# Design review: a minibinder for a Cytophagales PIN domain

Target, from a PIN domain-containing protein of Cytophagales: MIVIVDANILFSALISANGKIARLLTDPTLSIRRVSCHYAVVELFKHQPKIVKYAKKPLEEVIDDLSTLINNLKLYNETLIESQHWQEAARLTAGVDSFDISYVALTLQTDGWLWTGDKKLTAHLQGLEFNRVINTEELYQILNQPEKES

Starting binder, 93 residues: QRKLRRIQIEALETYKIKVREKIIELKKTSKGKSFYFFDNPDDAEIILEQLLFSLYRDVMKGKLSEEEASKVFEKGASGFLEFLELLLKRRQQ

Predicted complex (target, then binder):
């Protein structure tokens, strides 16, 4: 299962290092491929003062957590995403100012699942028949299903 | 506006040099551990370029002034360099 990780997911994991999101991002036993792009790192450093403030821990510990998260990601160079996926992502995100098109384009390129907690974005995308959107609880349930026998 | 853009491009090139030097230093001090994303200095330079591009996009949308974008770029770029410096300091311990 390929899961596209945006900066908000990474931010949540940094401010709650023992939370469900952080465990989903770092547990090596989970059968997922965690994918993001350079823009996710751009967004983290665009908003870095909030990371340190809300994490409420020493900078050195934040650095360790960030290095662990990044080491568990496959980071794509989104400039290599094919133009047809950029065009479709632009259509899907038209009128949505709160979310970066890069994550949708990457989801299309990889045939993965966009991981987001944004309910308005999810409803918007599903209304356009884009159904490869998953929230944290849904992802947790899929990956922690007992007795997957087939 | 052209003078400010030229100053921003010069700042970008300065940070690209510093980031490249830091990645090279991190690779020299690696004991088989690396941040695979940062094993290639070109990828770190792409982050800086995309940071500046993202800020110009916000300026064109009217979300930021050019002066605000310059300040955000400086903070973000220096923060990214500081992150690399702290990783190096930790590996030397």
């Amino acid at each position: 299962m390929i899961v596209i990780v945006d900066a908000n997911i990474l931010f949540s994991a940094l401010i709650s290092a023992n939370g469900k999101i952080a465990r989903l991002l770092t547990d090596p036993t989970l059968s997922i491929r965690r994918v993001s792009c350079h823009y996710a790192v751009v967004e983290l450093f665009k908003h870095q003062p909030k990371i340190v403030k809300y994490a409420k821990k020493p900078l050195e510990e934040v650095i360790d957590d960030l290095s662990t998260l990044i080491n568990n990601l496959k980071l794509y160079n989104e400039t290599l995403i094919e133009s047809q996926h950029w065009q479709e992502a632009a259509r899907l995100t038209a009128g949505v100012d709160s979310f970066d098109i890069s994550y949708v384009a990457l989801t299309l390129q990889t045939d993965g699942w966009l991981w987001t907690g944004d309910k308005k974005l999810t409803a918007h995308l599903q209304g356009l028949e884009f159904n490869r959107v998953i929230n944290t609880e849904e992802l947790y349930q899929i990956l922690n299903q007992p007795e997957k026998e087939s | 506006q052209r003078k400010l853009r030229r100053i921003q491009i010069e700042a970008l090139e300065t940070y690209k040099i510093k980031v490249r030097e830091k990645i090279i230093e991190l690779k020299k001090t690696s004991k088989g551990k690396s941040f695979y994303f940062f094993d290639n200095p070109d990828d770190a330079e792409i982050i800086l370029e995309q940071l500046l591009f993202s800020l110009y996009r916000d300026v064109m949308k009217g979300k930021l002034s050019e002066e605000e974008a310059s300040k955000v770029f400086e903070k973000g770029a220096s923060g990214f360099l500081e992150f690399l410096e702290l990783l190096l300091k930790r590996r030397q311990q």

The site was a mostly helical surface of the target. Val41, Val42, Phe45, Leu59, Ile63 and Leu66 made up its hydrophobic middle, with His38, Tyr39 and Lys46 along one helix and the acidic Glu60 and Asp64 along another.

The starting binder covered it with a loop residue, Phe37, and two helices. Helix 2 ran along the target's His38 to Lys46, while helix 3 reached from Phe45 to the acidic pair. All structures and binding effects here came from computation rather than measurement. Each candidate was compared with its parent, the best design up to that point.

## 1. I47M/F83K/R90A

The predicted affinity of I47M/F83K/R90A came out far behind the parent's. The candidate could not be placed reliably on the target. In the parent, Ile47 had rested against the target's His38, Val41 and Val42, Phe83 against Phe45, Ile63 and Leu66, and Arg90 had formed salt bridges with Glu60 and Asp64. Putting a charge in the hydrophobic middle was plausibly costly, but the three effects could not be separated.

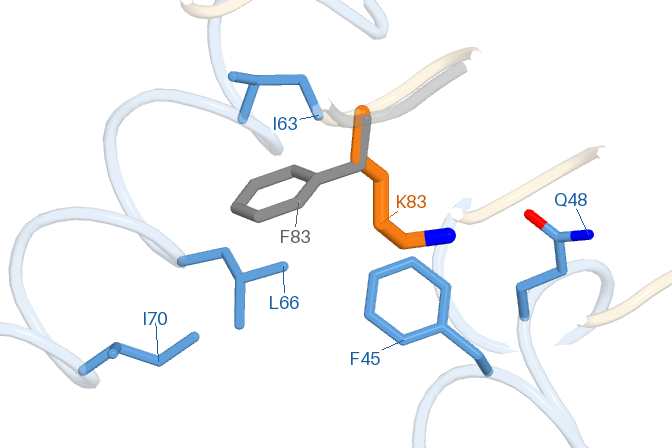
F83K overlaid on the parent's pose near target Phe45, Ile63 and Leu66, with the old side chain gray, the new one orange and target residues blue. The close-ups each come from a single predicted structure, whose polar contacts are dashed; the text goes by what most predictions agree on, which may be fewer bonds.

## 2. I47L/F80Y/L87I

With I47L/F80Y/L87I, the binder likely ranked below the parent. Leu47 kept the target's Val41 and Val42 but lost His38. Tyr80 still met Phe45, while Ile87 grazed Ser67 and no longer reached Ile63. The binder's Arg90 also lost its packing against Asp64. Chemically conservative changes thus left a thinner interface, though none could be blamed individually.

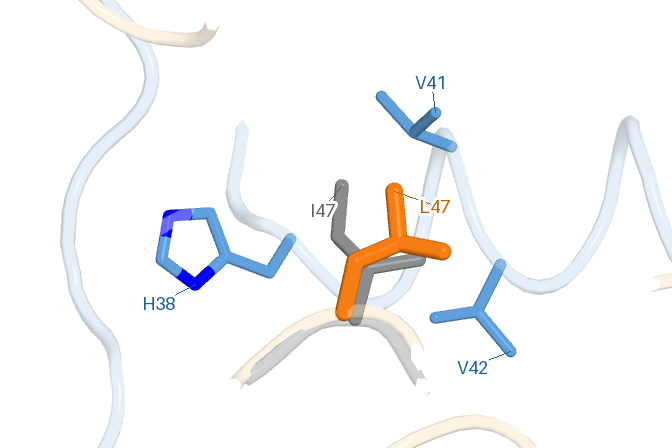
I47L beside target His38, Val41 and Val42.

## 3. K75N/G76E/F80V

Following K75N/G76E/F80V, predicted binding was sharply reduced. No dependable pose emerged. The binder's Lys75 and Gly76 had only brushed the target around Gln48, whereas Phe80 had lain against Phe45. Valine may have been too short to replace that ring, and glutamate may have crowded the space that glycine left open.

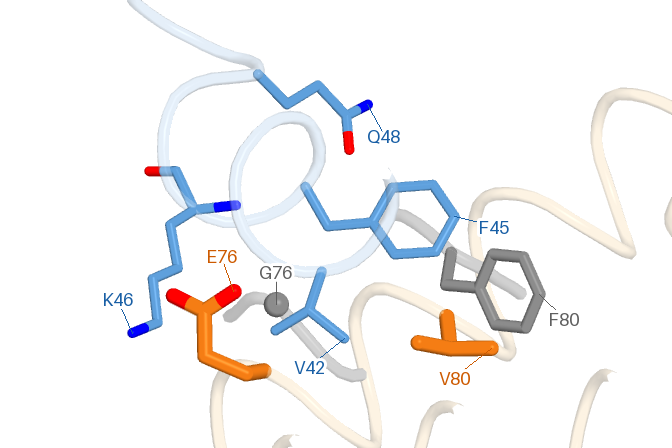
G76E and F80V near target Val42, Phe45, Lys46 and Gln48.

## 4. S34G/I46E/S54E

As for S34G/I46E/S54E, the binder was predicted to end up binding worse. Glu54 kept serine's hydrogen bond to the target's Tyr39 and replaced the one to Lys46 with a salt bridge. However, the binder's Glu46 gave up isoleucine's contact with His38, and Gly34 remained marginal. The pose shifted, separating Leu51 from the target's Val42 and Arg90 from Glu60. The new ion pair apparently did not offset these losses.

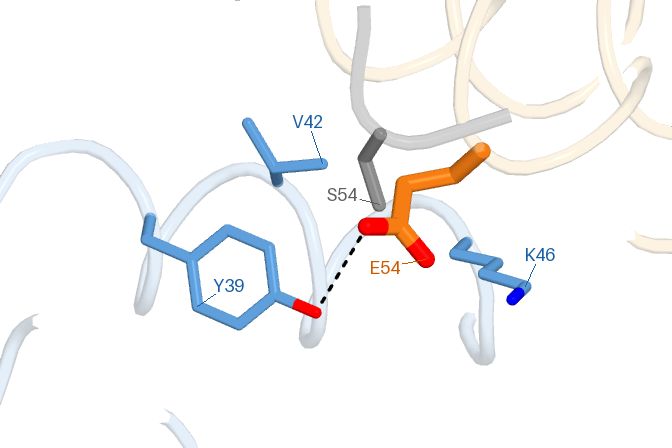
S54E beside target Tyr39, Val42 and Lys46.

## 5. L86K

For L86K, the computed verdict was improved binding relative to the parent. Leu86 had touched the target's Leu59 and Ile63, whereas Lys86 lay against Glu60 and Ile63. Lysine probably suited this boundary because its carbon chain could cover hydrophobic surface while its charge sat near acidic residues. The binder's Phe83 also gained Ser67, although Arg90 lost its packing against Asp64. L86K was carried forward.

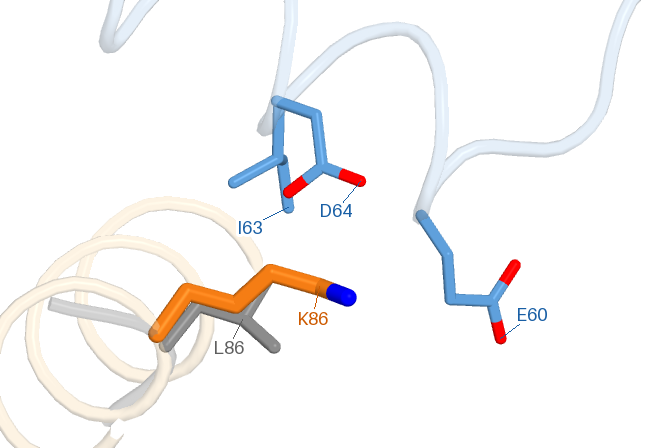
L86K near target Glu60, Ile63 and Asp64, with the old binder overlaid on the new pose.

## 6. F37I/L51K/E82Q

Modelled binding of F37I/L51K/E82Q showed a large loss relative to the parent. The binding mode became uncertain. Phe37 had contacted the target's His38 and Leu75, Leu51 had covered Val42 and Lys46, and Glu82 had leaned on Ile63. Lysine at 51 would put a positive charge beside the target's Lys46, a possible cause, but losing the loop's aromatic ring could also have mattered.

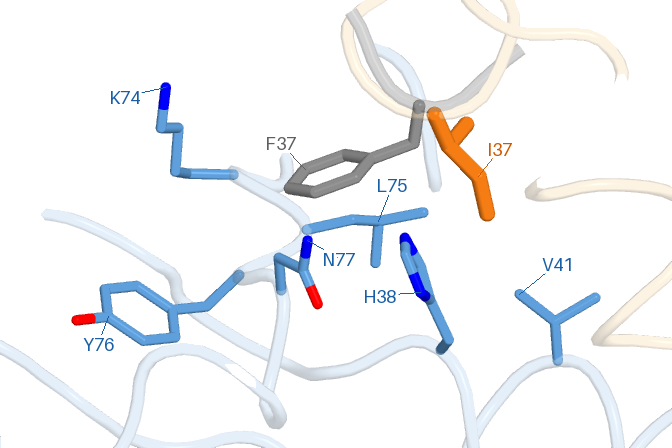
F37I overlaid on the parent's pose near target His38, Val41 and Leu75.

## 7. L51S/G79L/F83M

Set against the parent, L51S/G79L/F83M came out behind in predicted affinity. Ser51 met the target's Phe45 instead of Val42 and Lys46. Leu79 reached Gln48, Leu59 and Ile63, where glycine had made little contact. Met83 kept Leu66, Ser67 and Ile70 but let go of Phe45 and Ile63. Fresh contacts from the binder's Lys75, Leu87 and Arg90 seemingly could not compensate for the disturbed center.

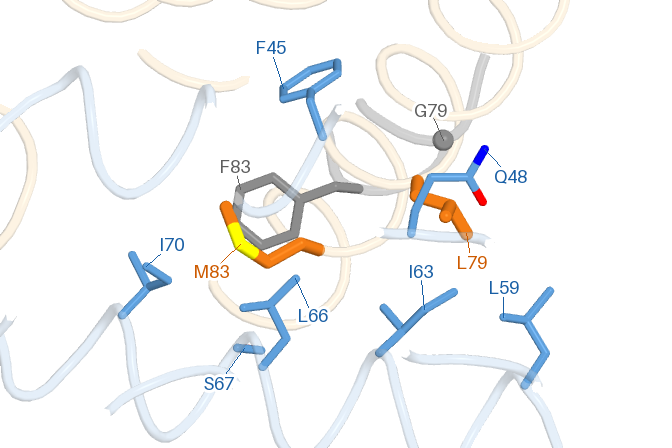
F83M and G79L among target Phe45, Gln48, Leu59, Ile63, Leu66 and Ile70.

## 8. G79F

With G79F, the binder was expected to rank below the parent. The new ring settled against the target's Phe45, Gln48 and Leu59. The binder's Ile47 gained contact with Phe45, but Phe83 lost it. Leucine at 79 had coincided with the same loss at position 83, suggesting that bulk here displaced useful packing.

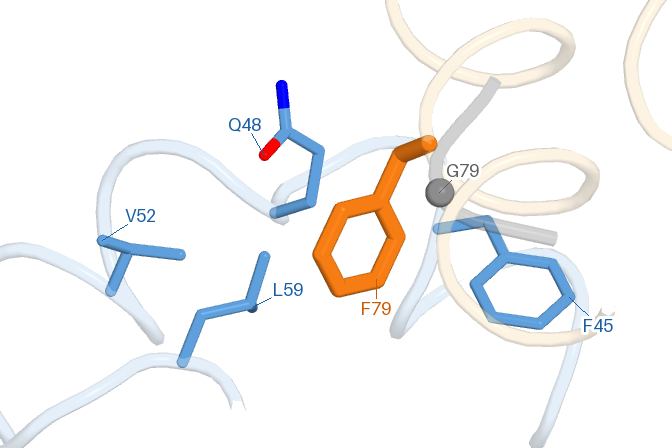
G79F beside target Phe45, Gln48, Val52 and Leu59.

## 9. F83H

Following F83H, computed binding fell steeply. His83 kept the target's Phe45 and Ile63 but lost Leu66, Ser67 and Ile70, while the binder's Phe37 picked up Val41. The smaller, more polar ring was probably a poor match for this largely hydrophobic patch.

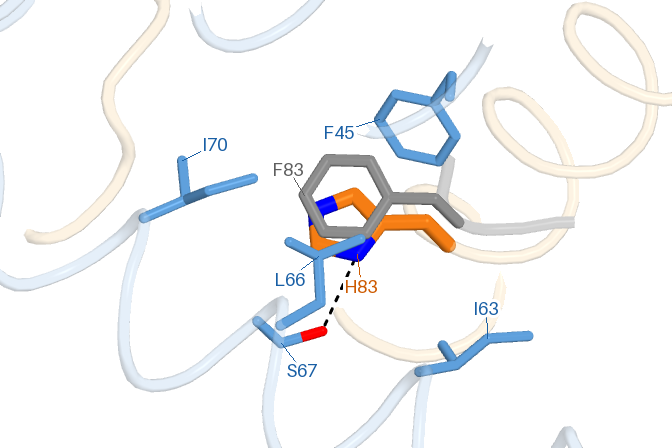
F83H among target Phe45, Ile63, Leu66, Ser67 and Ile70.

## 10. F83L

As for F83L, the binder ended up with better predicted binding. Leu83 retained all of phenylalanine's partners on the target: Phe45, Ile63, Leu66, Ser67 and Ile70. The binder's Arg90 lost its salt bridge with Asp64, so the contacts alone did not explain the gain. A branched hydrophobic side chain may simply have fitted more comfortably than a ring. F83L joined L86K in the parent.

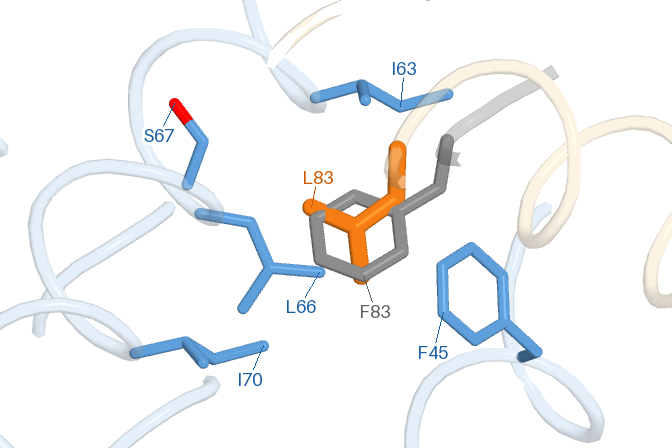
F83L among target Phe45, Ile63, Leu66, Ser67 and Ile70.

## 11. L51K/R57I/L87I

The prediction for L51K/R57I/L87I was greatly weakened binding relative to the parent. No trustworthy complex was obtained. Leu51 had covered the target's Val42 and Lys46, Arg57 had skimmed Tyr39, and Leu87 had rested on Ser67. L51K was shared with candidate 6, which also lacked a settled pose. That strengthened the suspicion of charge repulsion without isolating it.

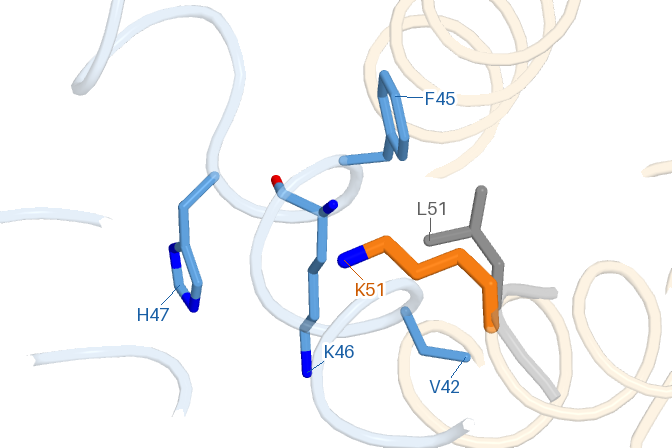
L51K overlaid on the parent's pose near target Val42, Phe45 and Lys46.

## 12. D43S/I47G/L55F

When D43S/I47G/L55F was assessed, the result was a large predicted loss of binding. Its position on the target was unresolved. Asp43 had touched the target's His38, Ile47 had spanned His38, Val41 and Val42, and Leu55 had flanked Lys46. Glycine at 47 would remove that hydrophobic cover and could loosen helix 2, though the other changes may have contributed.

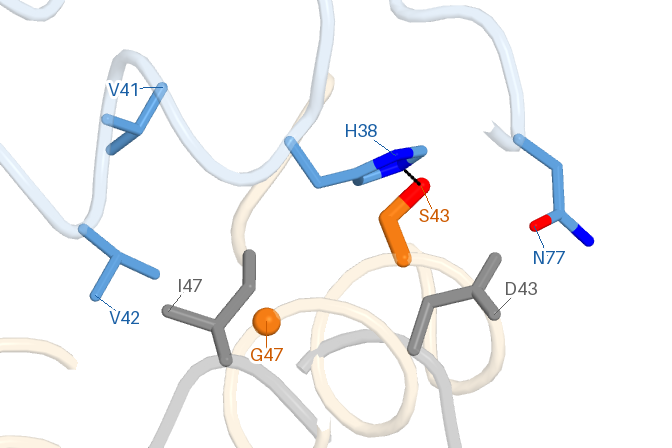
I47G and D43S near target His38, Val41, Val42 and Asn77.

## 13. K86F

The modelled affinity of K86F fell far behind the parent's. In this parent, Lys86 formed a salt bridge with the target's Glu60 and lay against Asp64. Phe86 contacted Ile63 and Asp64 but could offer no charge. Arg90 regained its salt bridge to Asp64 and Phe37 reached Val41, without rescuing the candidate. Together with L86K, this suggested that the acidic edge preferred a cation to a purely hydrophobic group.

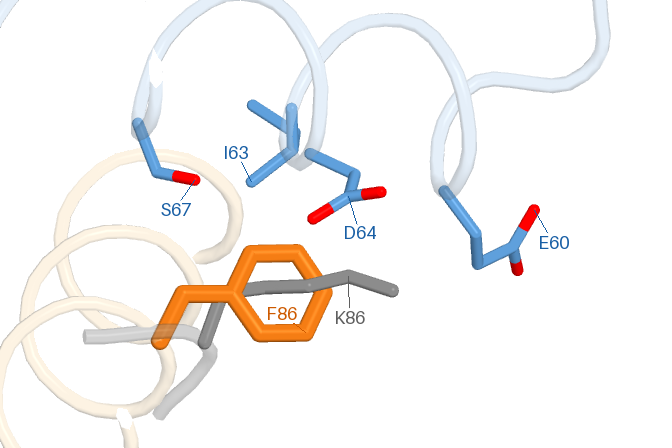
K86F beside target Glu60, Ile63, Asp64 and Ser67.

## 14. L51Y

With L51Y, the binder likely ranked far below the parent. Tyr51 still met the target's Val42 and Lys46, but the pose moved. The binder's Leu55 and Asp58 both parted from Lys46, breaking a salt bridge, and Phe80 lost Val41. The larger ring probably did not fit the space that leucine had filled.

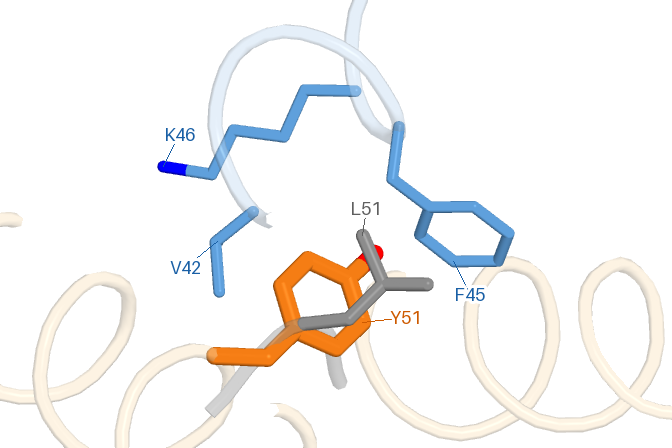
L51Y beside target Val42, Phe45 and Lys46.

## 15. G76L

Following G76L, predicted binding was greatly reduced. Leu76 made only glancing contact with the target's Phe45 and Lys46, yet the binder shifted. It gained contacts around His38 and Val41, including a hydrogen bond from Asp43, while Leu51 and Leu55 lost Lys46 and Phe80 lost Val41. Glycine's value here seemed to lie in allowing a close approach, consistent with the result for the candidate containing G76E.

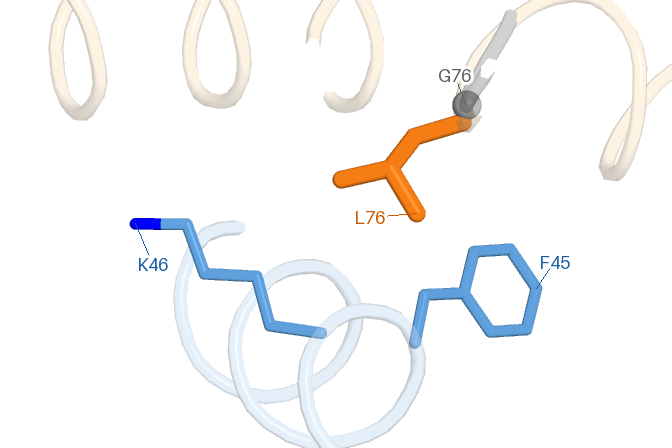
G76L near target Phe45 and Lys46, with the old binder overlaid on the new pose.

## 16. E82M

As for E82M, the binder was predicted to bind about as well as before. Glu82 had touched the target's Ile63, and Met82 extended that contact to Leu59 and Glu60. Meanwhile, the binder's Leu83 lost Ile70, so the gain and loss may have cancelled. The parent was kept.

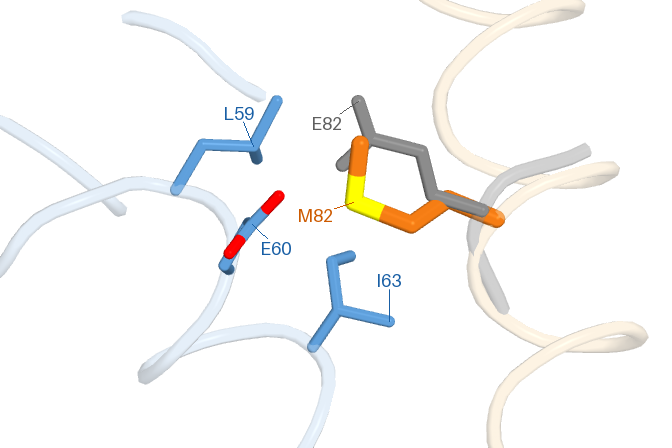
E82M beside target Leu59, Glu60 and Ile63.

## 17. I46H/V72T/E82M

For I46H/V72T/E82M, the computed call was improved binding over the parent. Met82 again covered the target's Leu59, Glu60 and Ile63. The binder's position 46 had no lasting target contact before or after, Thr72 touched the target's Lys46 more lightly than valine had, and Phe37 gained Val41. Since E82M alone had been neutral, the gain presumably needed at least one of the other changes, but the contacts did not show how. All three were kept.

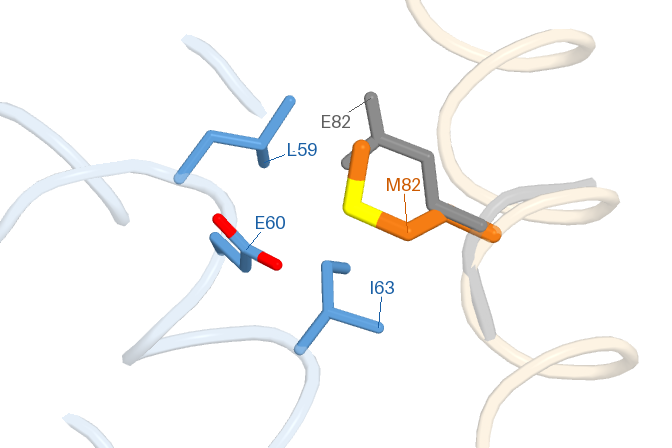
E82M, within the triple change, beside target Leu59, Glu60 and Ile63.

## The resulting design

Candidate 17 was the best overall, carrying I46H/V72T/E82M/F83L/L86K. Its predicted binding was far better than the starting design's, and its interface was modelled with confidence.

Final sequence: QRKLRRIQIEALETYKIKVREKIIELKKTSKGKSFYFFDNPDDAEHILEQLLFSLYRDVMKGKLSEEEASKTFEKGASGFLMLLEKLLKRRQQ

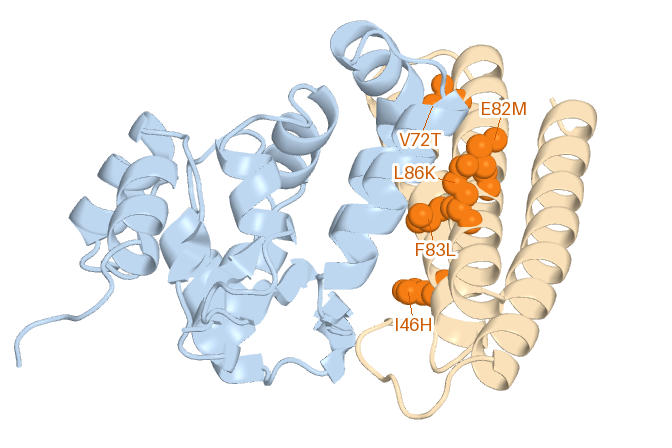
The whole final complex, with the target pale blue, the binder pale orange and the side chains that differ from the start as orange spheres.

## What the predictions favored

At the center, the predictions favored hydrophobic side chains of matching size. Binder position 83 faced the target's Phe45, Ile63 and Leu66, where leucine did better than phenylalanine and histidine did much worse. Phe37, Ile47 and Phe80 covered the region from the target's His38 to Phe45. Every candidate that replaced one of them ranked lower, although always with other changes present.

Around the target's Lys46, the favored arrangement was the binder's Leu51 and Leu55 along the side chain, a hydrogen bond from Ser54 and a salt bridge from Asp58. At the acidic edge, lysine at binder position 86 paired with Glu60 and outperformed both leucine and phenylalanine. Methionine was tolerated at neighboring position 82, and Arg90 finished hydrogen-bonded to the target's Ser67 and Thr68.

The predictions argued against added bulk at the binder's Gly76, Gly79 and Leu51, and more tentatively against lysine at 51 or 83. New contacts tended not to help when they displaced the existing packing around the target's Phe45 and Lys46.